# A minibinder for an arginine-rich glycosyltransferase surface

The most distinctive residue at this site was an arginine on a target helix, which the starting binder met with a glutamate, a leucine and an aspartate at once. The target was a glycosyltransferase-like family 2 protein from Actinomycetes, and the binder was 63 residues long. No binder here was made or tested; all structures and binding effects were computed.

Target sequence: MHATGGVGGEAEPSVLVAVPTYRREALLDRLLTEVLEQLGSHGGGGRVAVVDNDPGASAAAVAARHGVLHSHEPRPGIARVRQRALDLAGPDELLVMIDDDVEPEPGWLAELVSTWLAHRPTVVMGHVDYVWPEGSDPWLVAGGFFRRTRRPTGTSLPALATGNVLVDAAAVRSLGVRFDVTLGLAGGEDTAFGQAVLQAGGSVVACAESVVRDVVPAERATVAFVRQRTLAHGQARAHFELGQREGARLALARTAQVLGACARWAVFTAQHWWGRVRRDTRRDAVARRRAWFALGRLQGAFGRRGAEYARDTG

Starting binder: MSDHPGAADWEDRGDELWNDILADYAELNPDFKPEDYPFDKRLEAPNTPDGRIVYTIFMLLFH

This is the structural model for those sequences.
Amino acid sequence: MHATGGVGGEAEPSVLVAVPTYRREALLDRLLTEVLEQLGSHGGGGRVAVVDNDPGASAAAVAARHGVLHSHEPRPGIARVRQRALDLAGPDELLVMIDDDVEPEPGWLAELVSTWLAHRPTVVMGHVDYVWPEGSDPWLVAGGFFRRTRRPTGTSLPALATGNVLVDAAAVRSLGVRFDVTLGLAGGEDTAFGQAVLQAGGSVVACAESVVRDVVPAERATVAFVRQRTLAHGQARAHFELGQREGARLALARTAQVLGACARWAVFTAQHWWGRVRRDTRRDAVARRRAWFALGRLQGAFGRRGAEYARDTG
Amino acid sequence: MSDHPGAADWEDRGDELWNDILADYAELNPDFKPEDYPFDKRLEAPNTPDGRIVYTIFMLLFH
Repeated sequence: MHATGGVGGEAEPSVLVAVPTYRREALLDRLLTEVLEQLGSHGGGGRVAVVDNDPGASAAAVAARHGVLHSHEPRPGIARVRQRALDLAGPDELLVMIDDDVEPEPGWLAELVSTWLAHRPTVVMGHVDYVWPEGSDPWLVAGGFFRRTRRPTGTSLPALATGNVLVDAAAVRSLGVRFDVTLGLAGGEDTAFGQAVLQAGGSVVACAESVVRDVVPAERATVAFVRQRTLAHGQARAHFELGQREGARLALARTAQVLGACARWAVFTAQHWWGRVRRDTRRDAVARRRAWFALGRLQGAFGRRGAEYARDTG
Repeated sequence: MSDHPGAADWEDRGDELWNDILADYAELNPDFKPEDYPFDKRLEAPNTPDGRIVYTIFMLLFH
């Protein structure tokens, strides 16, 4: 017997909440408590699956303790994990994916489902609120190195990030769209999936009210880390743009990208120093970030690849 | 796993840059009103001489 308060002419859908994890038992344990509480309040019911990417299946005990499904994906890469999550969703289940190191706010799940009911998109993209620990360097905080734009609910989005999403799995299957498992170590798997959904005629909409908090860990709250992260983003952007071209078009695109990156690097470096002279911490930091992104694009145009270096150390 | 580059990380910095350009332009041009040039309507900005300048700077620096 269902309550009549949710009836706008439709029953609430069943959900599968999938949590990717890799050797983060303590964070996962905390997250599962909150996920199960919110799922318990969901009128359409559902289940939780932990998608464990550790060859040693290190999340099995945590999953058993919470009475949730443990699904083992021993092959490395987040794209394989996300595809396994998509494959686990039954024909009548919406798939909700949430990263194992975030803290969902009250209403996180309910707002994803409500947005799907109102708009019936292929994907609902929730919000990620990056939280700096107390005592963090004000320069780092002001620089915007971790940011997600909060779009009004229902806004059509041209791209996707998968850290807090609801996916209409049946719709994705009918479109013939899958995660590209060759991208998981290099990044870009969620961008590619989102583009495939949009190109196949699907839709992505924002949900501003579904919020997860991503607390920046101390090891990432450093100049060295945010610099390297920003360079990697620039490199990835360059590879994406150049990878779509060949021959003379590639050579022309590479030349334009190199010249543009040099010019932007010079402009933003000057703005950084101007902000520093003026003691404007935000302008100093933001200009530095923009200069690092431009440098990353320049490095990517000359073939620098972060994934190549990660592979050599592994 | 959560910190891989995503579409939201790269697609979203345009509003920040736009607003910084508007603020810089306003410092040099006292009659300029940044509130008349919301990022959501940036494609309409070139309909005025000031908006054309801001839009051109944005296109050069964002791309």

That arginine was R290, one of many lining the site. The binder's helix 1 ran along them, with its N-terminal loop and helix 3 making further contacts.

## The N-terminal loop and helix 3

Round 1 combined D3E, P5E, D15E and E16I, which were predicted to make a far poorer binder than the starting design. The variant could not be placed reliably. Binder D3, D15 and E16 had formed salt bridges with target R220, R147 and the R289/R290 pair respectively, while P5 rested against target H233. Isoleucine cannot replace E16's charge, a plausible cost, though no substitution was isolated.

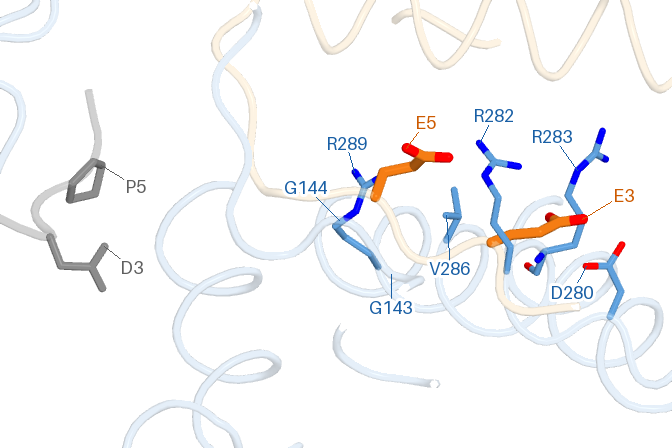
D3E and P5E laid onto the earlier pose, with old side chains gray, new ones orange and target residues, including G144, R283 and R289, blue. Dashes in these pictures mark polar contacts in a single prediction; the text goes by what most predictions agree on, which may be fewer bonds.

Given L61Q in round 2, the binder was expected to bind worse. L61, on helix 3, had sat against target V267 and F268. Glutamine kept F268 and made a backbone hydrogen bond to target R264, but lost V267, while distant binder S2 lost target D99 and D101. A polar amide probably suited this hydrophobic patch less well.

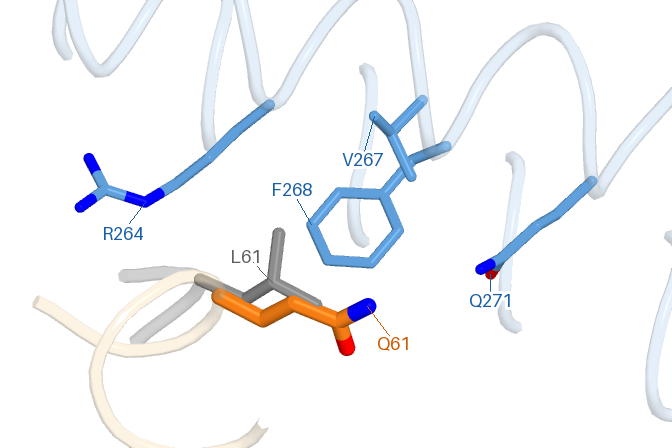
L61Q with target R264, V267, F268 and Q271.

In round 3, S2A, D3E, L17Y and L61F left the predicted hold far looser, with no trustworthy pose. Alanine removed the hydroxyl of binder S2, which had hydrogen-bonded to target D101. Tyrosine added bulk where L17 had fitted against target F268 and R290, and the other substitutions enlarged the partners of R220 and V267. Any of these could have contributed.

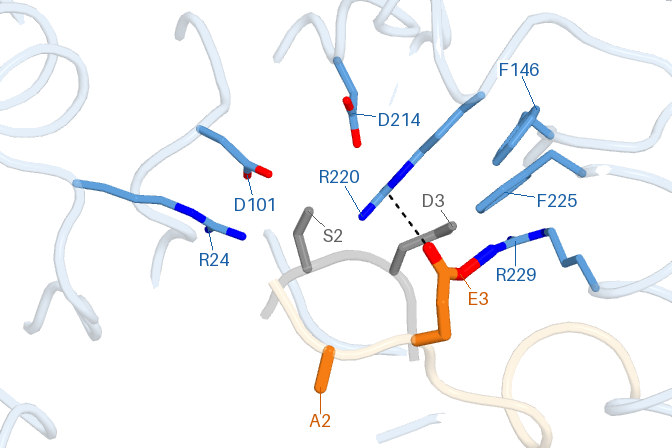
D3E and S2A with target D101, R220 and R229.

Round 4's P5M probably did not alter affinity, according to the model. Methionine traded proline's contact with target H233 for a backbone hydrogen bond to target Y309, and binder D3 stopped nestling against R220. Gains and losses apparently balanced, and the substitution was not kept.

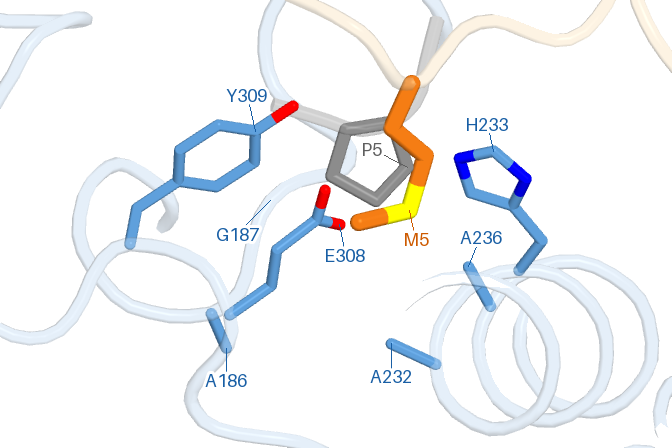
P5M with target H233, E308 and Y309.

Round 5 brought M1Y, G6W, A7Q and D24L, giving a poorer predicted binder than the best design so far, still the starting one. The pose shifted. Y1 kept most of methionine's contacts around target P20 to Y22, W6 only grazed H233, and Q7 lost alanine's contact with L160. L24 exchanged a salt bridge with target R283 for contact with W274. Binder E27 picked up R283, but binder K41 came near the like-charged R151, so the electrostatics may have suffered overall.

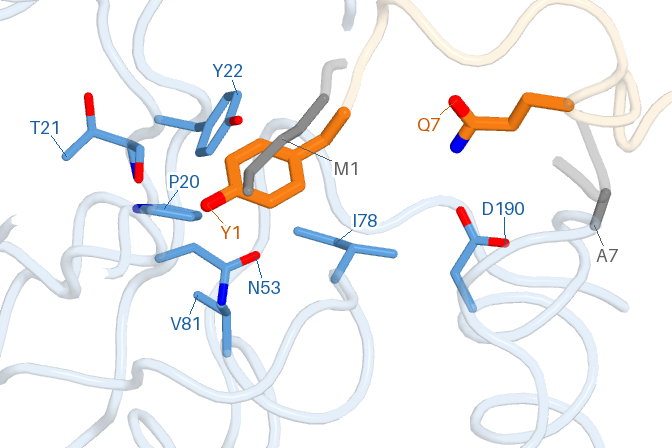
M1Y and A7Q with target P20, T21, Y22 and I78.

## Helix 1 and the target's loops

With E16D, L17M, D24T and H63V in round 6, the binder was predicted to bind worse. In a shifted pose, the shorter D16 paired with target R147 instead of R289 and R290, and binder D12 lost its bridge to R151. M17 kept leucine's partners, T24 touched target W274 and only hydrogen-bonded to R283, and V63 made a backbone hydrogen bond to R264. The lost charge pairs offered the likeliest explanation.

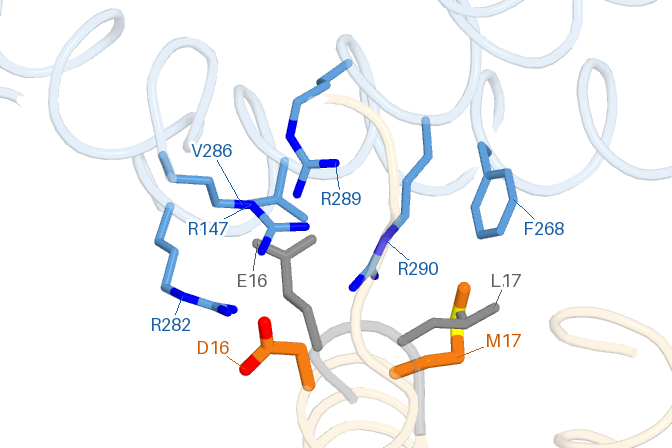
E16D and L17M with target R147, F268, R289 and R290.

In round 7, A8Q, E11Y, D40E and H63F tightened the predicted hold. Binder A8 had touched only target R148, whereas glutamine also reached M125, A159 and L160. E11 had lacked a steady partner, but tyrosine lay against target R151 and P158, where a flat ring could cover arginine and proline surfaces. F63 made a backbone hydrogen bond to R264, and position 40 still made no lasting contact.

The pose moved too, with binder W10 gaining target F293 and M1 leaving its pocket. Fuller packing by Q8 and Y11 plausibly helped, although neither was tried alone. All four substitutions were carried forward as the best design so far.

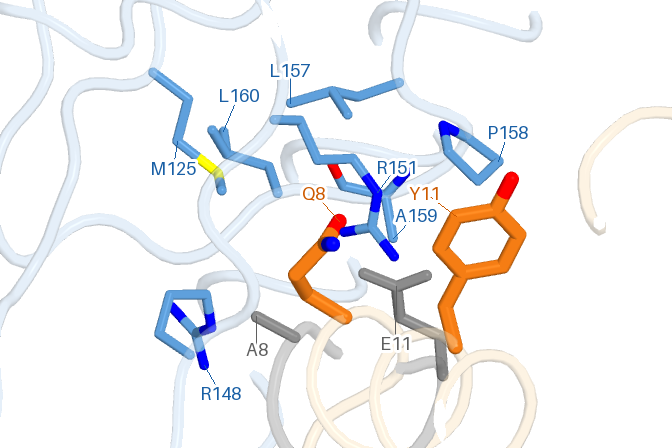
A8Q and E11Y with target M125, R148, R151, P158 and L160.

Per the model, D15E in round 8 probably left affinity unchanged. Binder D15 now paired with target R151, and glutamate preserved that bridge, although binder H4 lost target Y309. Either acid length seemed to serve, and aspartate stayed.

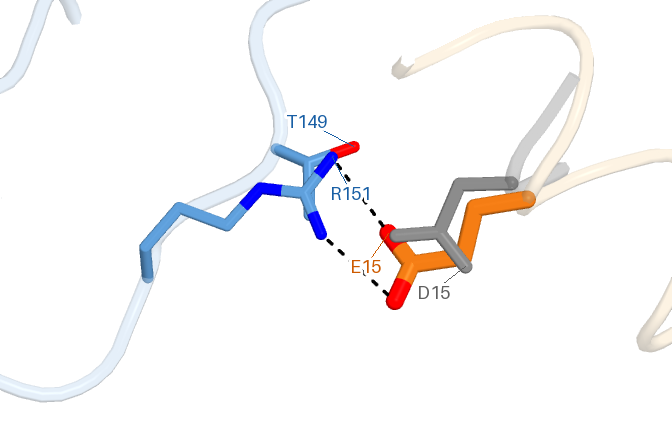
D15E with target T149 and R151.

Round 9's D3Y, A7N, D12A and E16Y made a far poorer predicted binder, for which no dependable pose emerged. Binder D3 had been bridging to target R229, D12 to R148 and R151, and E16 to R147, R289 and R290. A7 had sat against target T191. Stripping so much negative charge from an arginine-rich interface was the likely problem, though the larger N7 could have added to it.

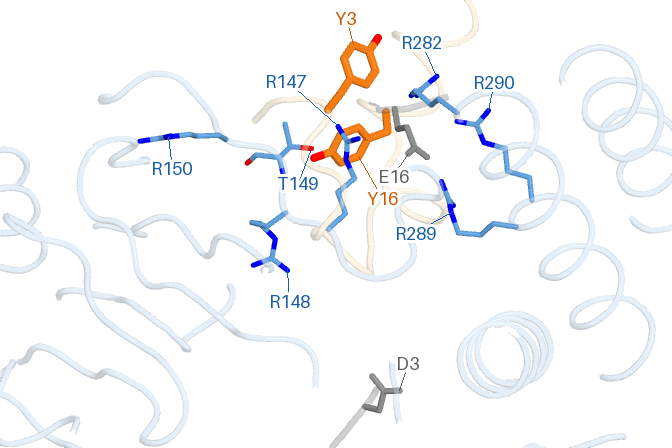
D3Y and E16Y laid onto the earlier pose, with target R147, R148, R289 and R290.

Given Q8N, D9Q, Y11R and D15N in round 10, the binder was expected to bind far worse, and again its placement was uncertain. The amides at 9 and 15 removed the charges paired with target R148 and R151. N8 shortened the side chain reaching M125 and L160, and R11 put a positive charge where tyrosine had met R151. Poorer charge matching probably mattered.

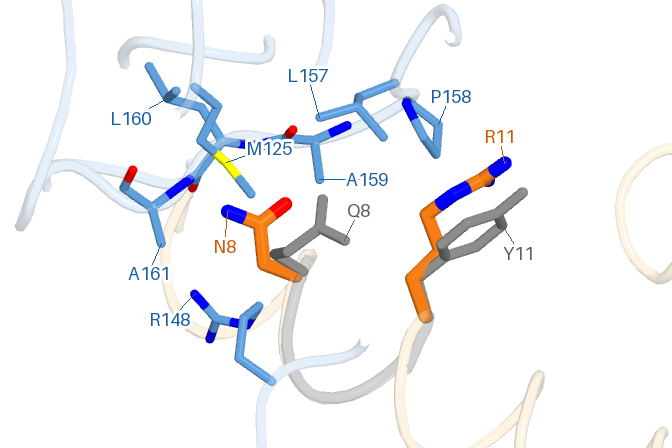
Q8N and Y11R laid onto the earlier pose, with target M125, R148, P158 and L160.

## The binder's ends and the helical arginines

In round 11, D3L, R13A, E27D and L61F loosened the predicted hold. L3 still touched target R229 but could not form a salt bridge, and the shorter D27 lost target R278. A13 gave up a hydrogen bond to the backbone of target G144, while also removing a positive charge near R229 and R289. F61 kept V267 and F268 and added R264. The losses apparently outweighed any benefit from reduced repulsion or the larger ring.

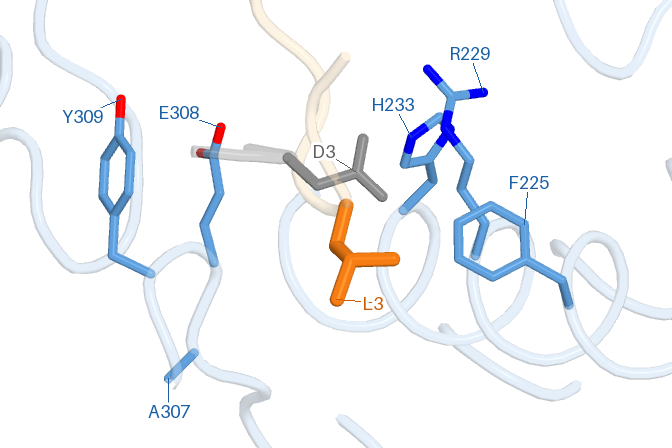
D3L with target R229, H233 and Y309.

Round 12's M1H, S2F, D9E and Y11F probably lowered the computed affinity. The pose shifted, and H1 and F2 merely brushed the target, engaging little more than the residues they replaced. E9 lost aspartate's bridge to target R148, while F11 kept P158 but lost R151. Acid length at 9 and the hydroxyl at 11 may therefore both have mattered.

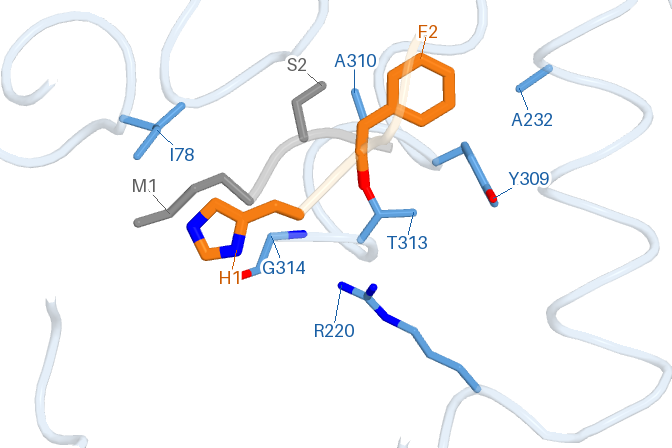
S2F and M1H with target R220, A232 and Y309.

D20I alone, in round 13, made a far poorer predicted binder than the best design so far, with no credible pose. Binder D20, on helix 1, had formed salt bridges with target R282, R283 and R290. Isoleucine presumably left that cluster of positive charges without its shared counter-charge.

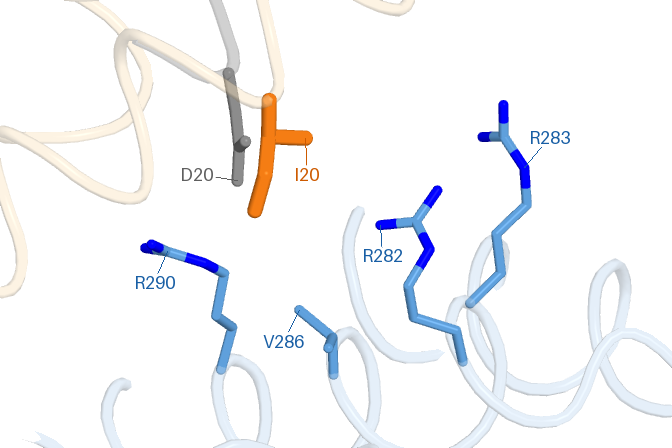
D20I with target R282, R283, V286 and R290.

With L60V in round 14, the binder was predicted to bind about the same. Position 60, on helix 3, hydrogen-bonded to target R264 through its backbone, which valine could do equally well. Leucine was retained.

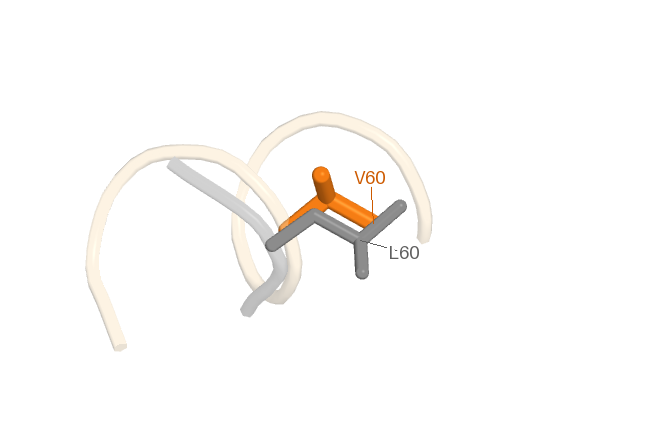
L60V, with no target residue close enough to be drawn.

Round 15 returned to P5M, which this time left the predicted hold tighter and was kept. Methionine maintained the contact with target H233 that it had lost in round 4, and binder H4 gained target A186. However, H4 lost Y309 and binder D3 no longer lay against R229, so the contacts did not fully explain the gain. The pose inherited from round 7 may have suited methionine better.

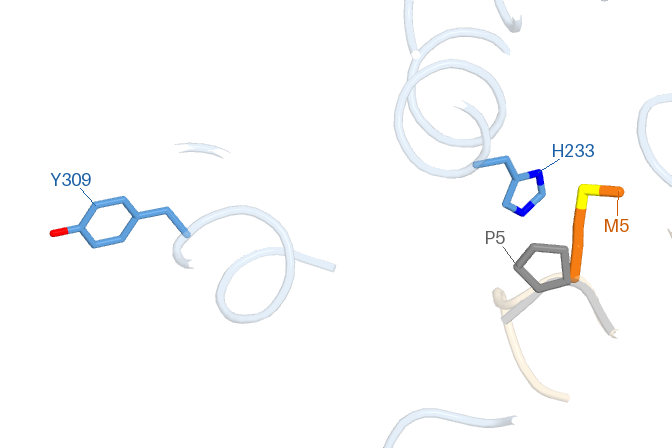
P5M with target H233 and Y309.

## What this target wants

The best design overall carried P5M, A8Q, E11Y, D40E and H63F. It had a confidently modelled interface and was predicted to bind far better than the start.

Final binder: MSDHMGAQDWYDRGDELWNDILADYAELNPDFKPEDYPFEKRLEAPNTPDGRIVYTIFMLLFF

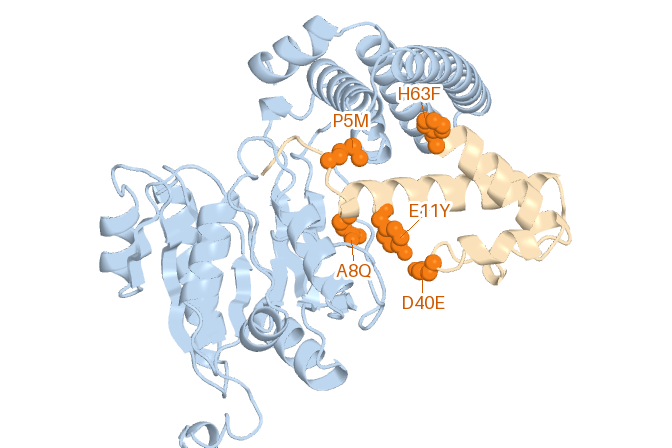
The final complex, target pale blue and binder pale orange, with side chains that differ from the start as orange spheres.

The predictions favored acids along binder helix 1, most clearly D20 facing target R282, R283 and R290. Grouped substitutions also supported keeping binder E16 against R147, R289 and R290, D9 and D12 against R148, D24 against R283, E27 against R278, and the loop's D3 near R220. Position 15 accepted either acid.

Beyond charge, they favored binder Q8 and Y11 covering the target loops around R148 and P158, M5 against H233 in the later pose, and a hydrophobic residue at 61 against V267 and F268. Position 60 tolerated a smaller side chain. The predictions argued against neutralizing the paired acids, shortening E16 or E27, or putting a polar residue at 61.